The target is the ribosomal silencing factor RsfS from a Planctomycetota bacterium, and the binder is a nanobody.

Target sequence: MTSFSSRDLALHTVRLALDKGGEDVRLLQLPKGNGVADFVVIVSGRSDRNVHAIVQGIYSFCKQHHVPRMPVEGESGWMLVDCIDVIVHAFDEEKRALYDIEHLWPLARQIAYDKELKTLVDPDKAIAE

Starting binder sequence: QVQLQESGGGLVQPGGSLRLSCAASGSIFGIGMMGWYRQVPGKERELVATITSRGLAMFADSARGRFTISRGNAKNTVYLQMNNLKPEDTAVYYCWSGEKGDDAEPTWGQGTQVTVSS

The predicted pose of the binder on its target:
């Protein structure tokens, strides 16, 4: 059992993707009972190395906080980290356009995360009191 | 070291169907993502479809709606069902697969020819 709700976990993955230089980050909430995940995060990396860094950063965060996760998977220009309730897909621009994976979940709700990120507590930083 | 065996290619008439299969073996850490690329001589290799270890399928635009991809994880086999084939689908189809884990590099199959002609 994680210490995060699936929504909070998803928001942390968005924050980490942005911190690692990810661009055009989309957060999708999947319909209940889909059998895949609660949330999908889609991010563009500026290079194959940046795609790798984004996924590695998220994997390491999940490992450090004992979040269940599958080993990373991928190919050049596309990698993913499957944290069970949240799946993060990182693409270079070519692969993201080619797959257009938002198309796969027409009933998903796109979450406007900007405000929620401002109040999200970073568990790796001590909070006085 | 992962090894891939592809099969199912051949000659088919326009509008016909083919089913490609690819079996992966030899993985120490488990088979991760699998998929298919295709290549027409003189052109770059083109993505067709992929499927994650949990069975999440993704398709390039050229394949969406006509092709399906499925996976038998217990057998480490992936299948590409190609329906309503057109002459422009003529290509060598390459299976690829990655191992699970950090820094795993994908392995490519030898390719299987698909020819769509009347």
């Amino acid at each position: 059992m994680t210490s995060f709700s699936s929504r909070d976990l998803a928001l942390h993955t968005v924050r980490l993707a942005l911190d690692k230089g990810g661009e055009d980050v989309r957060l999708l909430q999947l319909p209940k009972g889909n059998g895949v995940a609660d949330f999908v995060v889609i991010v563009s990396g500026r290079s194959d190395r940046n795609v790798h860094a984004i996924v590695q950063g998220i994997y390491s965060f999940c490992k450090q906080h004992h979040v269940p996760r599958m080993p990373v998977e991928g190919e050049s220009g596309w990698m993913l980290v499957d944290c069970i309730d949240v799946i993060v897909h990182a693409f270079d621009e070519e692969k993201r356009a080619l797959y257009d994976i938002e198309h796969l979940w027409p009933l998903a709700r796109q979450i406007a995360y900007d405000k929620e990120l401002k109040t999200l507590v970073d568990p790796d930083k001590a909070i006085a009191e | 070291q992962v090894q891939l065996q592809e099969s199912g290619g051949g000659l088919v008439q326009p509008g016909g169907s083919l089913r490609l299969s690819c079996a992966a073996s030899g993985s120490i850490f488990g088979i991760g993502m699998m998929g298919w690329y295709r290549q027409v001589p003189g052109k770059e290799r083109e993505l067709v479809a992929t499927i994650t270890s949990r069975g999440l399928a993704m398709f390039a635009d050229s394949a969406r709606g006509r092709f399906t991809i499925s996976r038998g994880n217990a057998k480490n086999t992936v299948y590409l069902q190609m329906n309503n084939l057109k002459p422009e689908d003529t290509a060598v189809y390459y299976c690829w697969s990655g191992e699970k884990g950090d820094d795993a590099e994908p392995t490519w199959g030898q390719g299987t020819q698909v020819t769509v002609s009347s």

Everything below, structures and outcomes alike, is computed by a structure prediction model; no binding was measured.

Trial 1 makes two substitutions, Leu56→Met and Gly101→Asn, numbered sequentially along the binder chain. Leu56, in CDR2, packs against the target's Val36; Gly101, in CDR3, shares a backbone-to-backbone hydrogen bond with the target's Val72. The binder bearing Leu56→Met/Gly101→Asn is predicted to stick to the target about as well as the starting design, which stays the current lead. Met56 reaches Ile87 as well as Val36, and Asn101 keeps the bond to Val72. One nonpolar side chain replaces another at 56, which probably explains how little changes.

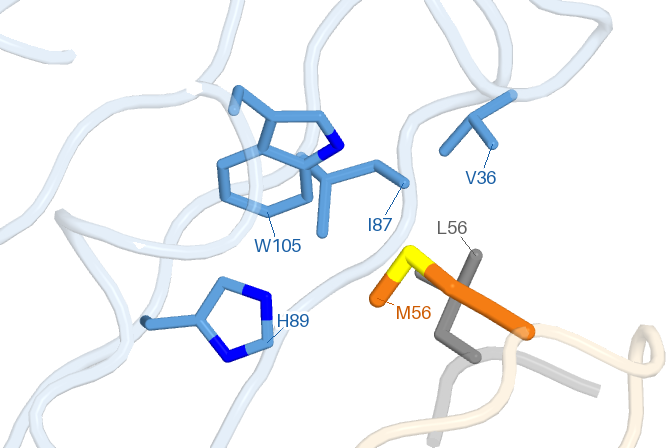
Leu56→Met on the binder, with the old side chain in gray, the new one in orange and target residues Val36, Ile87, His89 and Trp105 in blue. Only one of the repeated predictions is pictured each time, with dashes for its possible hydrogen bonds; a bond that most other predictions lack is treated as absent in the text.

Trial 2 combines Arg54→Glu in CDR2 with Asp103→Tyr in CDR3. Arg54 forms a salt bridge with the target's Asp82 and hydrogen bonds to the backbone of Val36 and Ile84. Asp103 hydrogen-bonds to the target's His52. Arg54→Glu/Asp103→Tyr on the binder: predicted binding down vs. the current lead, which is kept. The model settles on no reliable pose, so new contacts cannot be read. A likely contributor is charge, since Glu54 would face Asp82 with the same sign, but the effect of Tyr103 is not separated.

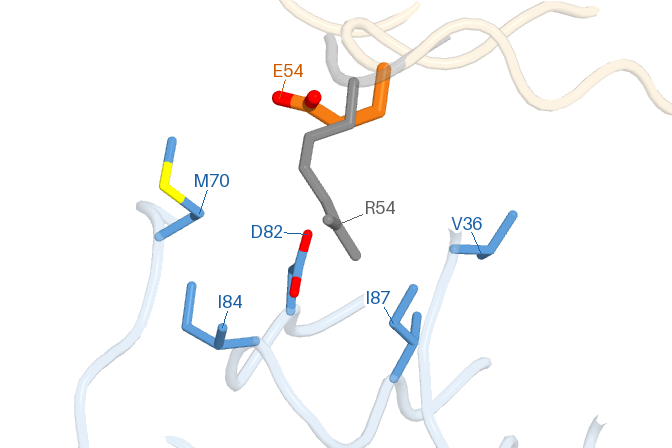
Arg54→Glu on the binder, near target residues Val36, Met70, Asp82, Ile84 and Ile87.

Trial 3 is a single substitution in CDR2, Ser53→Pro. Ser53 hydrogen-bonds to the target's Glu73 through both its backbone and its side chain. There is reason to expect that Ser53→Pro makes binding to the target weaker, and the current lead stands. Again the predicted pose is unreliable. Proline's side chain cannot hydrogen-bond and its ring stiffens the backbone, so both links to Glu73 are plausibly at risk.

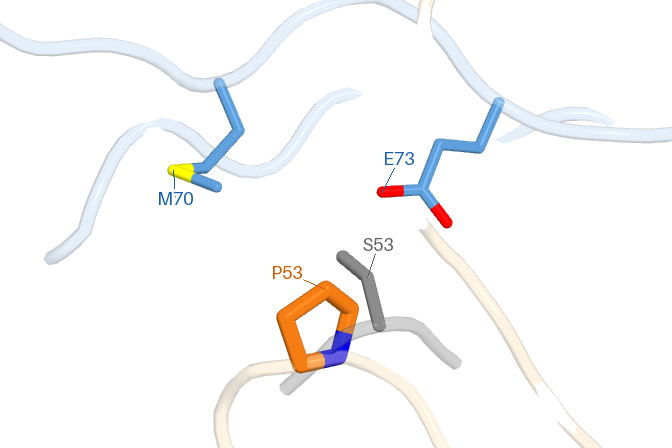
Ser53→Pro on the binder, beside target residues Met70 and Glu73.

Trial 4 pairs Phe59→Tyr, at the end of CDR2, with Lys100→Pro in CDR3. Phe59 makes only slight contact with the target's Leu98 and Tyr99, while Lys100 packs against Pro71. Phe59→Tyr/Lys100→Pro yields a binder that, compared to the current lead, is predicted to grip the target about as firmly; the lead is unchanged. Tyr59 still grazes Tyr99, and Pro100 still lies against Pro71. With the main contact preserved, a flat result is unsurprising.

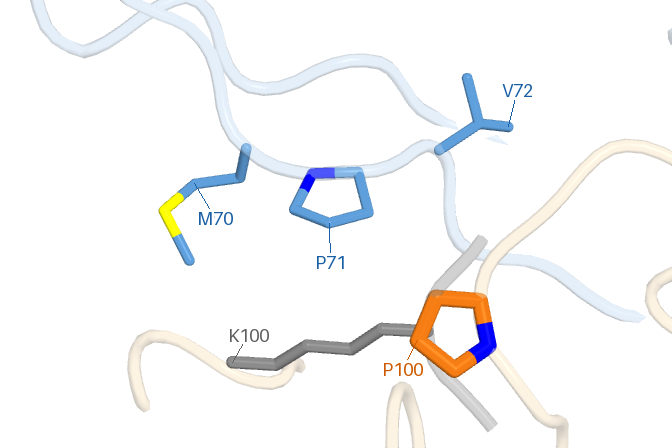
Lys100→Pro on the binder, against target residues Met70, Pro71 and Val72.

Trial 5 changes two CDR3 residues, Glu99→Gln and Ala104→Pro. Neither Glu99 nor Ala104 has a steady contact with the target. Glu99→Gln/Ala104→Pro — predicted call: better. This design becomes the current lead. Pro104 now packs on the target's Gly74, while Gln99 still has no steady contact. The added nonpolar surface at 104 may help, though losing the negative charge at 99 could also matter.

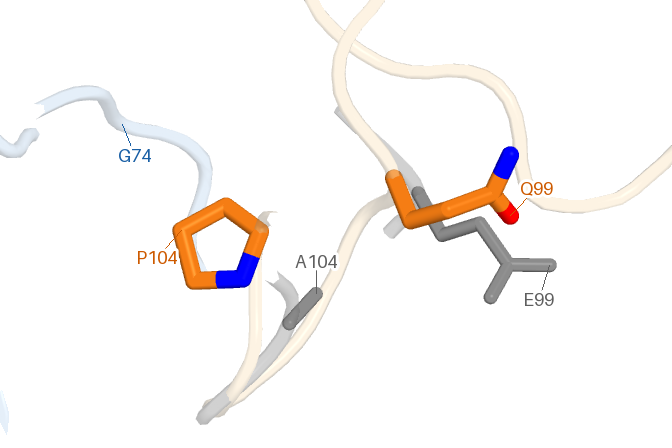
Ala104→Pro and Glu99→Gln on the binder, near the target's Gly74.

Trial 6 takes two neighbors in CDR3, Gly101→Val and Asp102→Asn. Gly101 holds the backbone bond to the target's Val72, and Asp102 hydrogen-bonds to Gln56. The binder bearing Gly101→Val/Asp102→Asn is predicted to stick to the target far worse than the current lead, which is retained. No trustworthy pose emerges. Valine's bulky nonpolar side chain may suit position 101 poorly, although polar Asn was tolerated there; the share due to Asn102 is unknown.

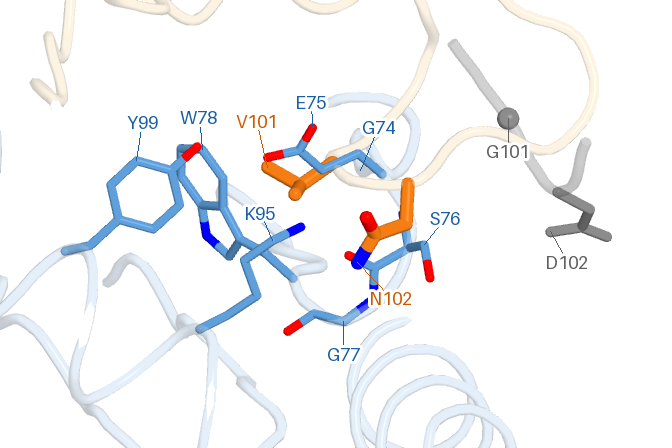
Gly101→Val and Asp102→Asn on the binder, laid onto the earlier design's pose, with target residues Gly74, Glu75, Ser76, Gly77, Trp78, Lys95 and Tyr99.

Trial 7 returns to CDR2 with Ser53→Lys alone. Ser53 still has its two hydrogen bonds to the target's Glu73, one from the backbone and one from the side chain. Ser53→Lys on the binder: predicted binding down vs. the current lead, so serine stays. Lys53 keeps the backbone bond but loses the side-chain one. Its positive charge would seem to suit Glu73, so the small hydroxyl side chain probably fits this spot better than a long, flexible one.

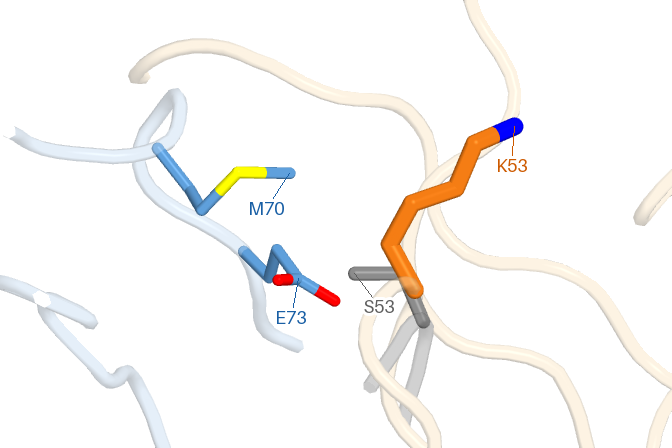
Ser53→Lys on the binder, beside target residues Met70 and Glu73.

Trial 8 joins Thr52→Gly in CDR2 to Asp102→Lys in CDR3. Thr52 lightly touches the target's Glu73 and Leu80; Asp102 hydrogen-bonds to Gln56. There is reason to expect that Thr52→Gly/Asp102→Lys makes binding to the target much weaker, and the current lead carries on. The model offers no dependable pose. Lysine is longer than aspartate and opposite in charge, so the bond to Gln56 is probably lost, but Gly52 may share the blame.

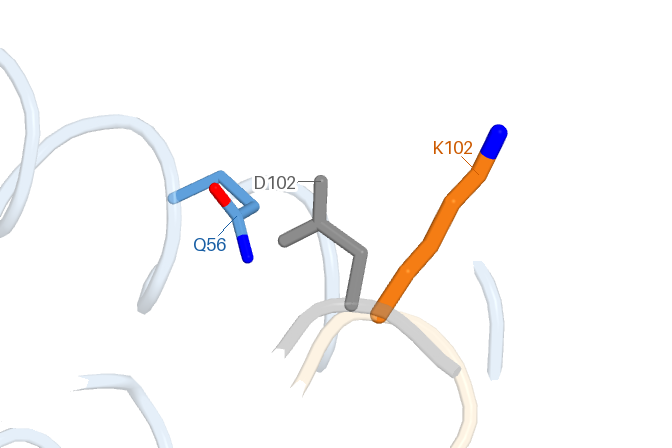
Asp102→Lys on the binder, near the target's Gln56.

Trial 9 introduces two arginines, Gly32→Arg in CDR1 and Thr52→Arg in CDR2. Gly32 lightly touches the target's Glu73, and Thr52 lightly touches Glu73 and Leu80. Gly32→Arg/Thr52→Arg yields a binder that, compared to the current lead, is predicted to grip the target far less firmly; it is set aside. Its pose is not reliable. Opposite charge to Glu73 evidently does not rescue it, and two long side chains replacing small ones may simply crowd the interface.

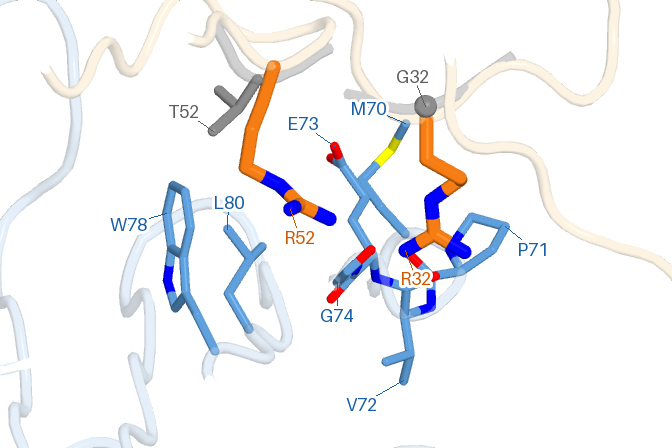
Thr52→Arg and Gly32→Arg on the binder, laid onto the earlier design's pose, with target residues Met70, Pro71, Val72, Glu73, Gly74, Trp78 and Leu80.

Trial 10 combines Leu56→Phe in CDR2 with Pro104→Ala in CDR3. In the current lead, Leu56 packs on the target's Trp105 and Pro104 on Gly74. Leu56→Phe/Pro104→Ala — predicted call: worse. The lead is unchanged. Phe56 packs on Val36 instead, and Ala104 has no steady contact. The smaller alanine's loss of Gly74 is a plausible cause, though Phe56 is not cleared.

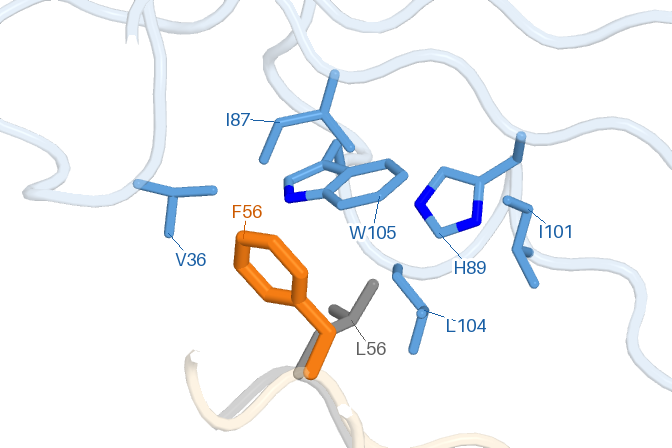
Leu56→Phe on the binder, among target residues Val36, Ile87, His89, Ile101, Leu104 and Trp105.

Trial 11 makes two CDR3 substitutions, Asp102→Glu and Pro104→Gly. Asp102 hydrogen-bonds to the target's Gln56, and Pro104 packs on Gly74. The binder bearing Asp102→Glu/Pro104→Gly is predicted to stick to the target worse than the current lead, which remains in place. Glu102 has no steady contact, Gly104 only grazes Ser76 and Lys95, and the whole pose shifts: the binder's Met33 loses Glu73 and Gly74. Glutamate keeps the charge of aspartate, so its extra length may be what costs the bond to Gln56.

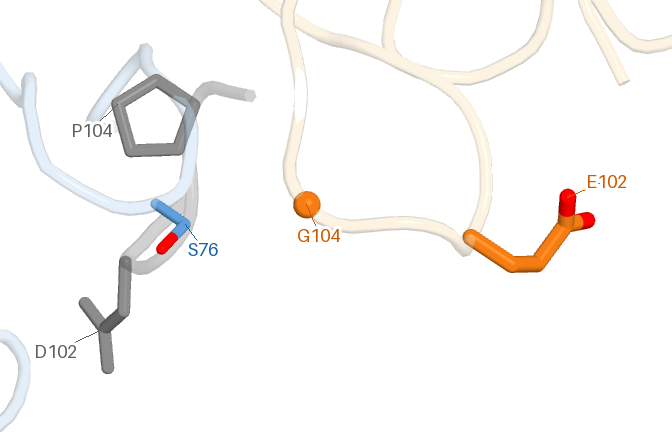
Pro104→Gly and Asp102→Glu on the binder, with the old binder laid onto the new pose, near the target's Ser76.

Trial 12 pairs Lys100→Leu in CDR3 with Pro106→Ser at its end. Lys100 packs on the target's Pro71; Pro106 has no steady contact. Lys100→Leu/Pro106→Ser on the binder: predicted binding up vs. the current lead, and both changes carry forward. Leu100 still packs on Pro71, Ser106 still touches nothing steadily, and the binder's Gln99 gains a backbone-to-backbone hydrogen bond with Gly74. Nonpolar leucine may suit Pro71, but Pro100 was nonpolar too and brought no gain, so the contacts explain this only in part.

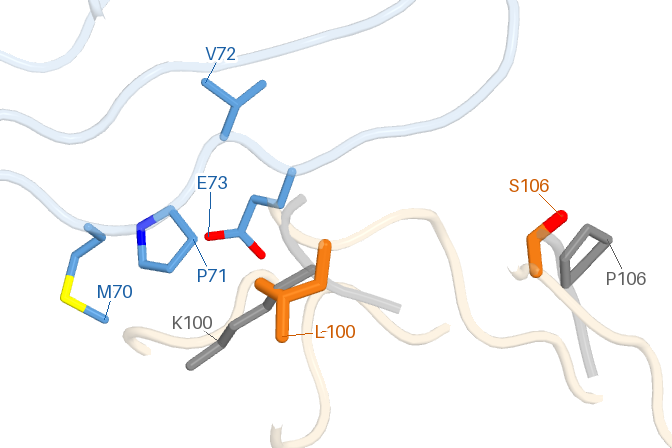
Lys100→Leu and Pro106→Ser on the binder, near target residues Met70, Pro71, Val72 and Glu73.

Trial 13 joins Leu56→Ala in CDR2 to Trp96→Asn in CDR3. Leu56 now has no steady contact, while Trp96 packs on the target's Glu75. There is reason to expect that Leu56→Ala/Trp96→Asn makes binding to the target stronger, and this becomes the current lead. Ala56 packs on Val36, and Asn96 only brushes Glu75. Elsewhere, the binder's Glu44, Asp61 and Arg64 gain packing on Leu98, His103 and Pro106, while Met33 loses Glu73 and Leu100 loses Pro71. Small, nonpolar alanine seems to suit Val36, but the two substitutions' effects are not separated.

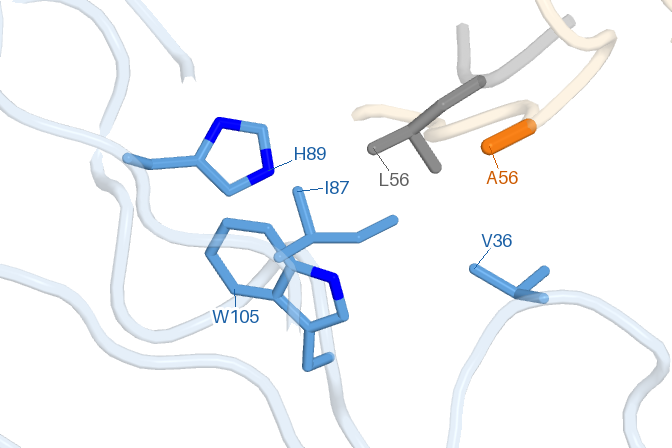
Leu56→Ala on the binder, near target residues Val36, Ile87, His89 and Trp105.

Trial 14 combines Arg54→Gly in CDR2 with Leu100→Lys in CDR3. Arg54 holds its salt bridge with the target's Asp82, a hydrogen bond to the backbone of Val36, and packing on Ile84. Leu100 packs on Glu73. Arg54→Gly/Leu100→Lys yields a binder that, compared to the current lead, is predicted to grip the target far less firmly; it goes no further. The pose cannot be trusted. Glycine has no side chain with which to replace arginine's contacts, a probable cause, though Lys100 may contribute.

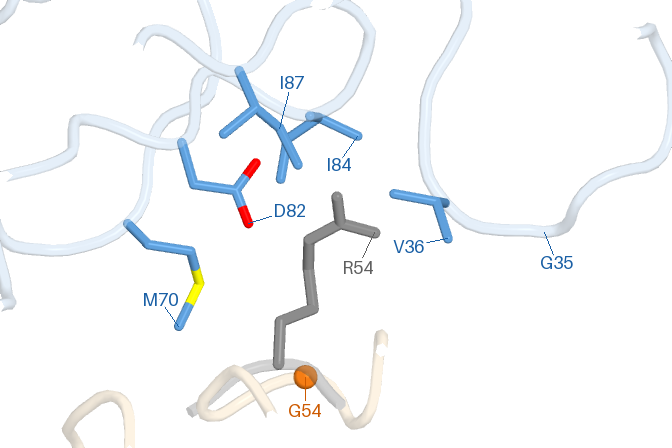
Arg54→Gly on the binder, laid onto the earlier design's pose, with target residues Gly35, Val36, Met70, Asp82, Ile84 and Ile87.

Trial 15 changes CDR3 twice, Gly98→Lys and Pro104→Gly. Gly98 lightly touches the target's Gly74, and Pro104 shares a backbone-to-backbone hydrogen bond with Ser76. Gly98→Lys/Pro104→Gly — predicted call: far worse. The current lead holds. Lys98 packs on Gly74 and Glu75, but Gly104 has no steady contact and the pose shifts, with the binder's Tyr37, Glu44 and Ala56 losing Tyr99, Leu98 and Val36. Losing proline's bulk at 104 may loosen the loop's hold, but Lys98 could be equally responsible.

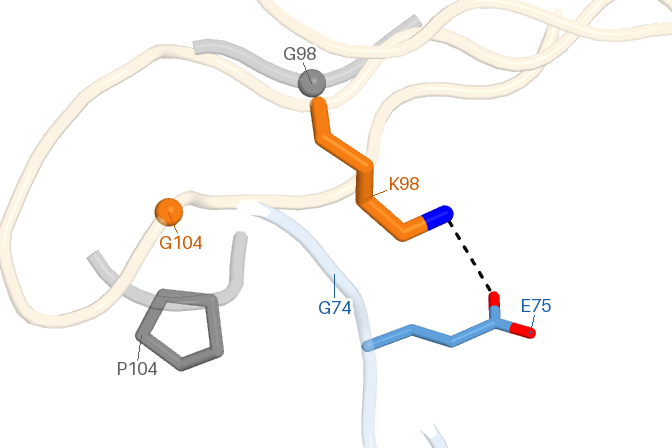
Pro104→Gly and Gly98→Lys on the binder, with the old binder laid onto the new pose, near target residues Gly74 and Glu75.

Trial 16 is a single substitution in CDR3, Gly98→Thr. Gly98 again touches the target's Gly74 only lightly. The binder bearing Gly98→Thr is predicted to stick to the target better than the current lead, and takes its place. Thr98 packs on Gly74. The binder's Met58 gains Leu104, Pro104 gains Glu75, and Ser106 gains a hydrogen bond to Glu75. A modest side chain where glycine had none probably adds useful contact, and here the gain belongs to this one change.

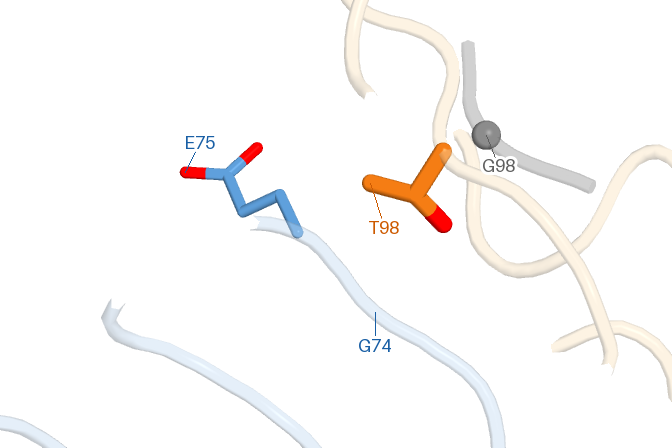
Gly98→Thr on the binder, near target residues Gly74 and Glu75.

The overall best is the design from trial 16, predicted to bind far better than the starting design. It carries Leu56→Ala, Trp96→Asn, Gly98→Thr, Glu99→Gln, Lys100→Leu, Ala104→Pro and Pro106→Ser.

Best binder sequence: QVQLQESGGGLVQPGGSLRLSCAASGSIFGIGMMGWYRQVPGKERELVATITSRGAAMFADSARGRFTISRGNAKNTVYLQMNNLKPEDTAVYYCNSTQLGDDPESTWGQGTQVTVSS

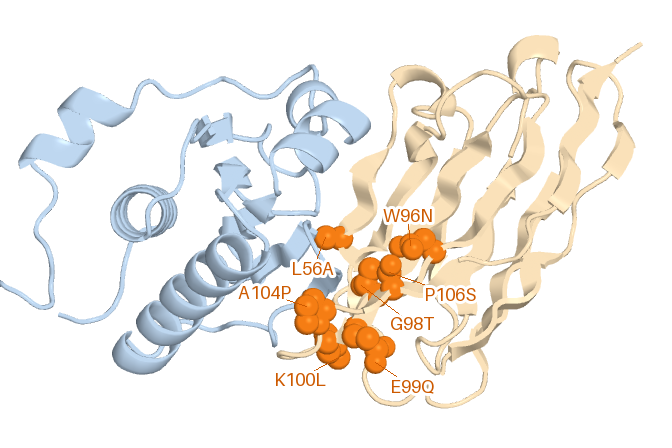
The whole complex, with the target in pale blue, the binder in pale orange, and the side chains that differ from the start as orange spheres.

For this target, the predictions favor a binder that pairs a few polar anchors in CDR2 with a closely packed CDR3. Position 53 wants a small hydroxyl side chain against Glu73: proline and lysine each fare worse there on their own. Position 54 wants a long, positively charged arginine for Asp82; glutamate and glycine both accompany losses, though never alone. Met58 offers nonpolar bulk to Trp78, Ile101, Leu104 and Trp105, and was never varied. Position 56 seems to prefer a small nonpolar residue, with methionine neutral and phenylalanine doubtful.

In CDR3, threonine at 98 is the clearest gain. Leucine at 100 and proline at 104 look favorable, and replacing that proline with alanine or glycine coincides with a loss each time. Asp102 is best kept for Gln56, since asparagine, lysine and glutamate all appear in weaker designs, always with a partner change. Position 101 accepts asparagine, but valine is risky. It also seems wise to avoid long, charged side chains at 32 and 52, and negative charge facing Asp82. Where substitutions came in pairs, testing each alone would be the most useful next step.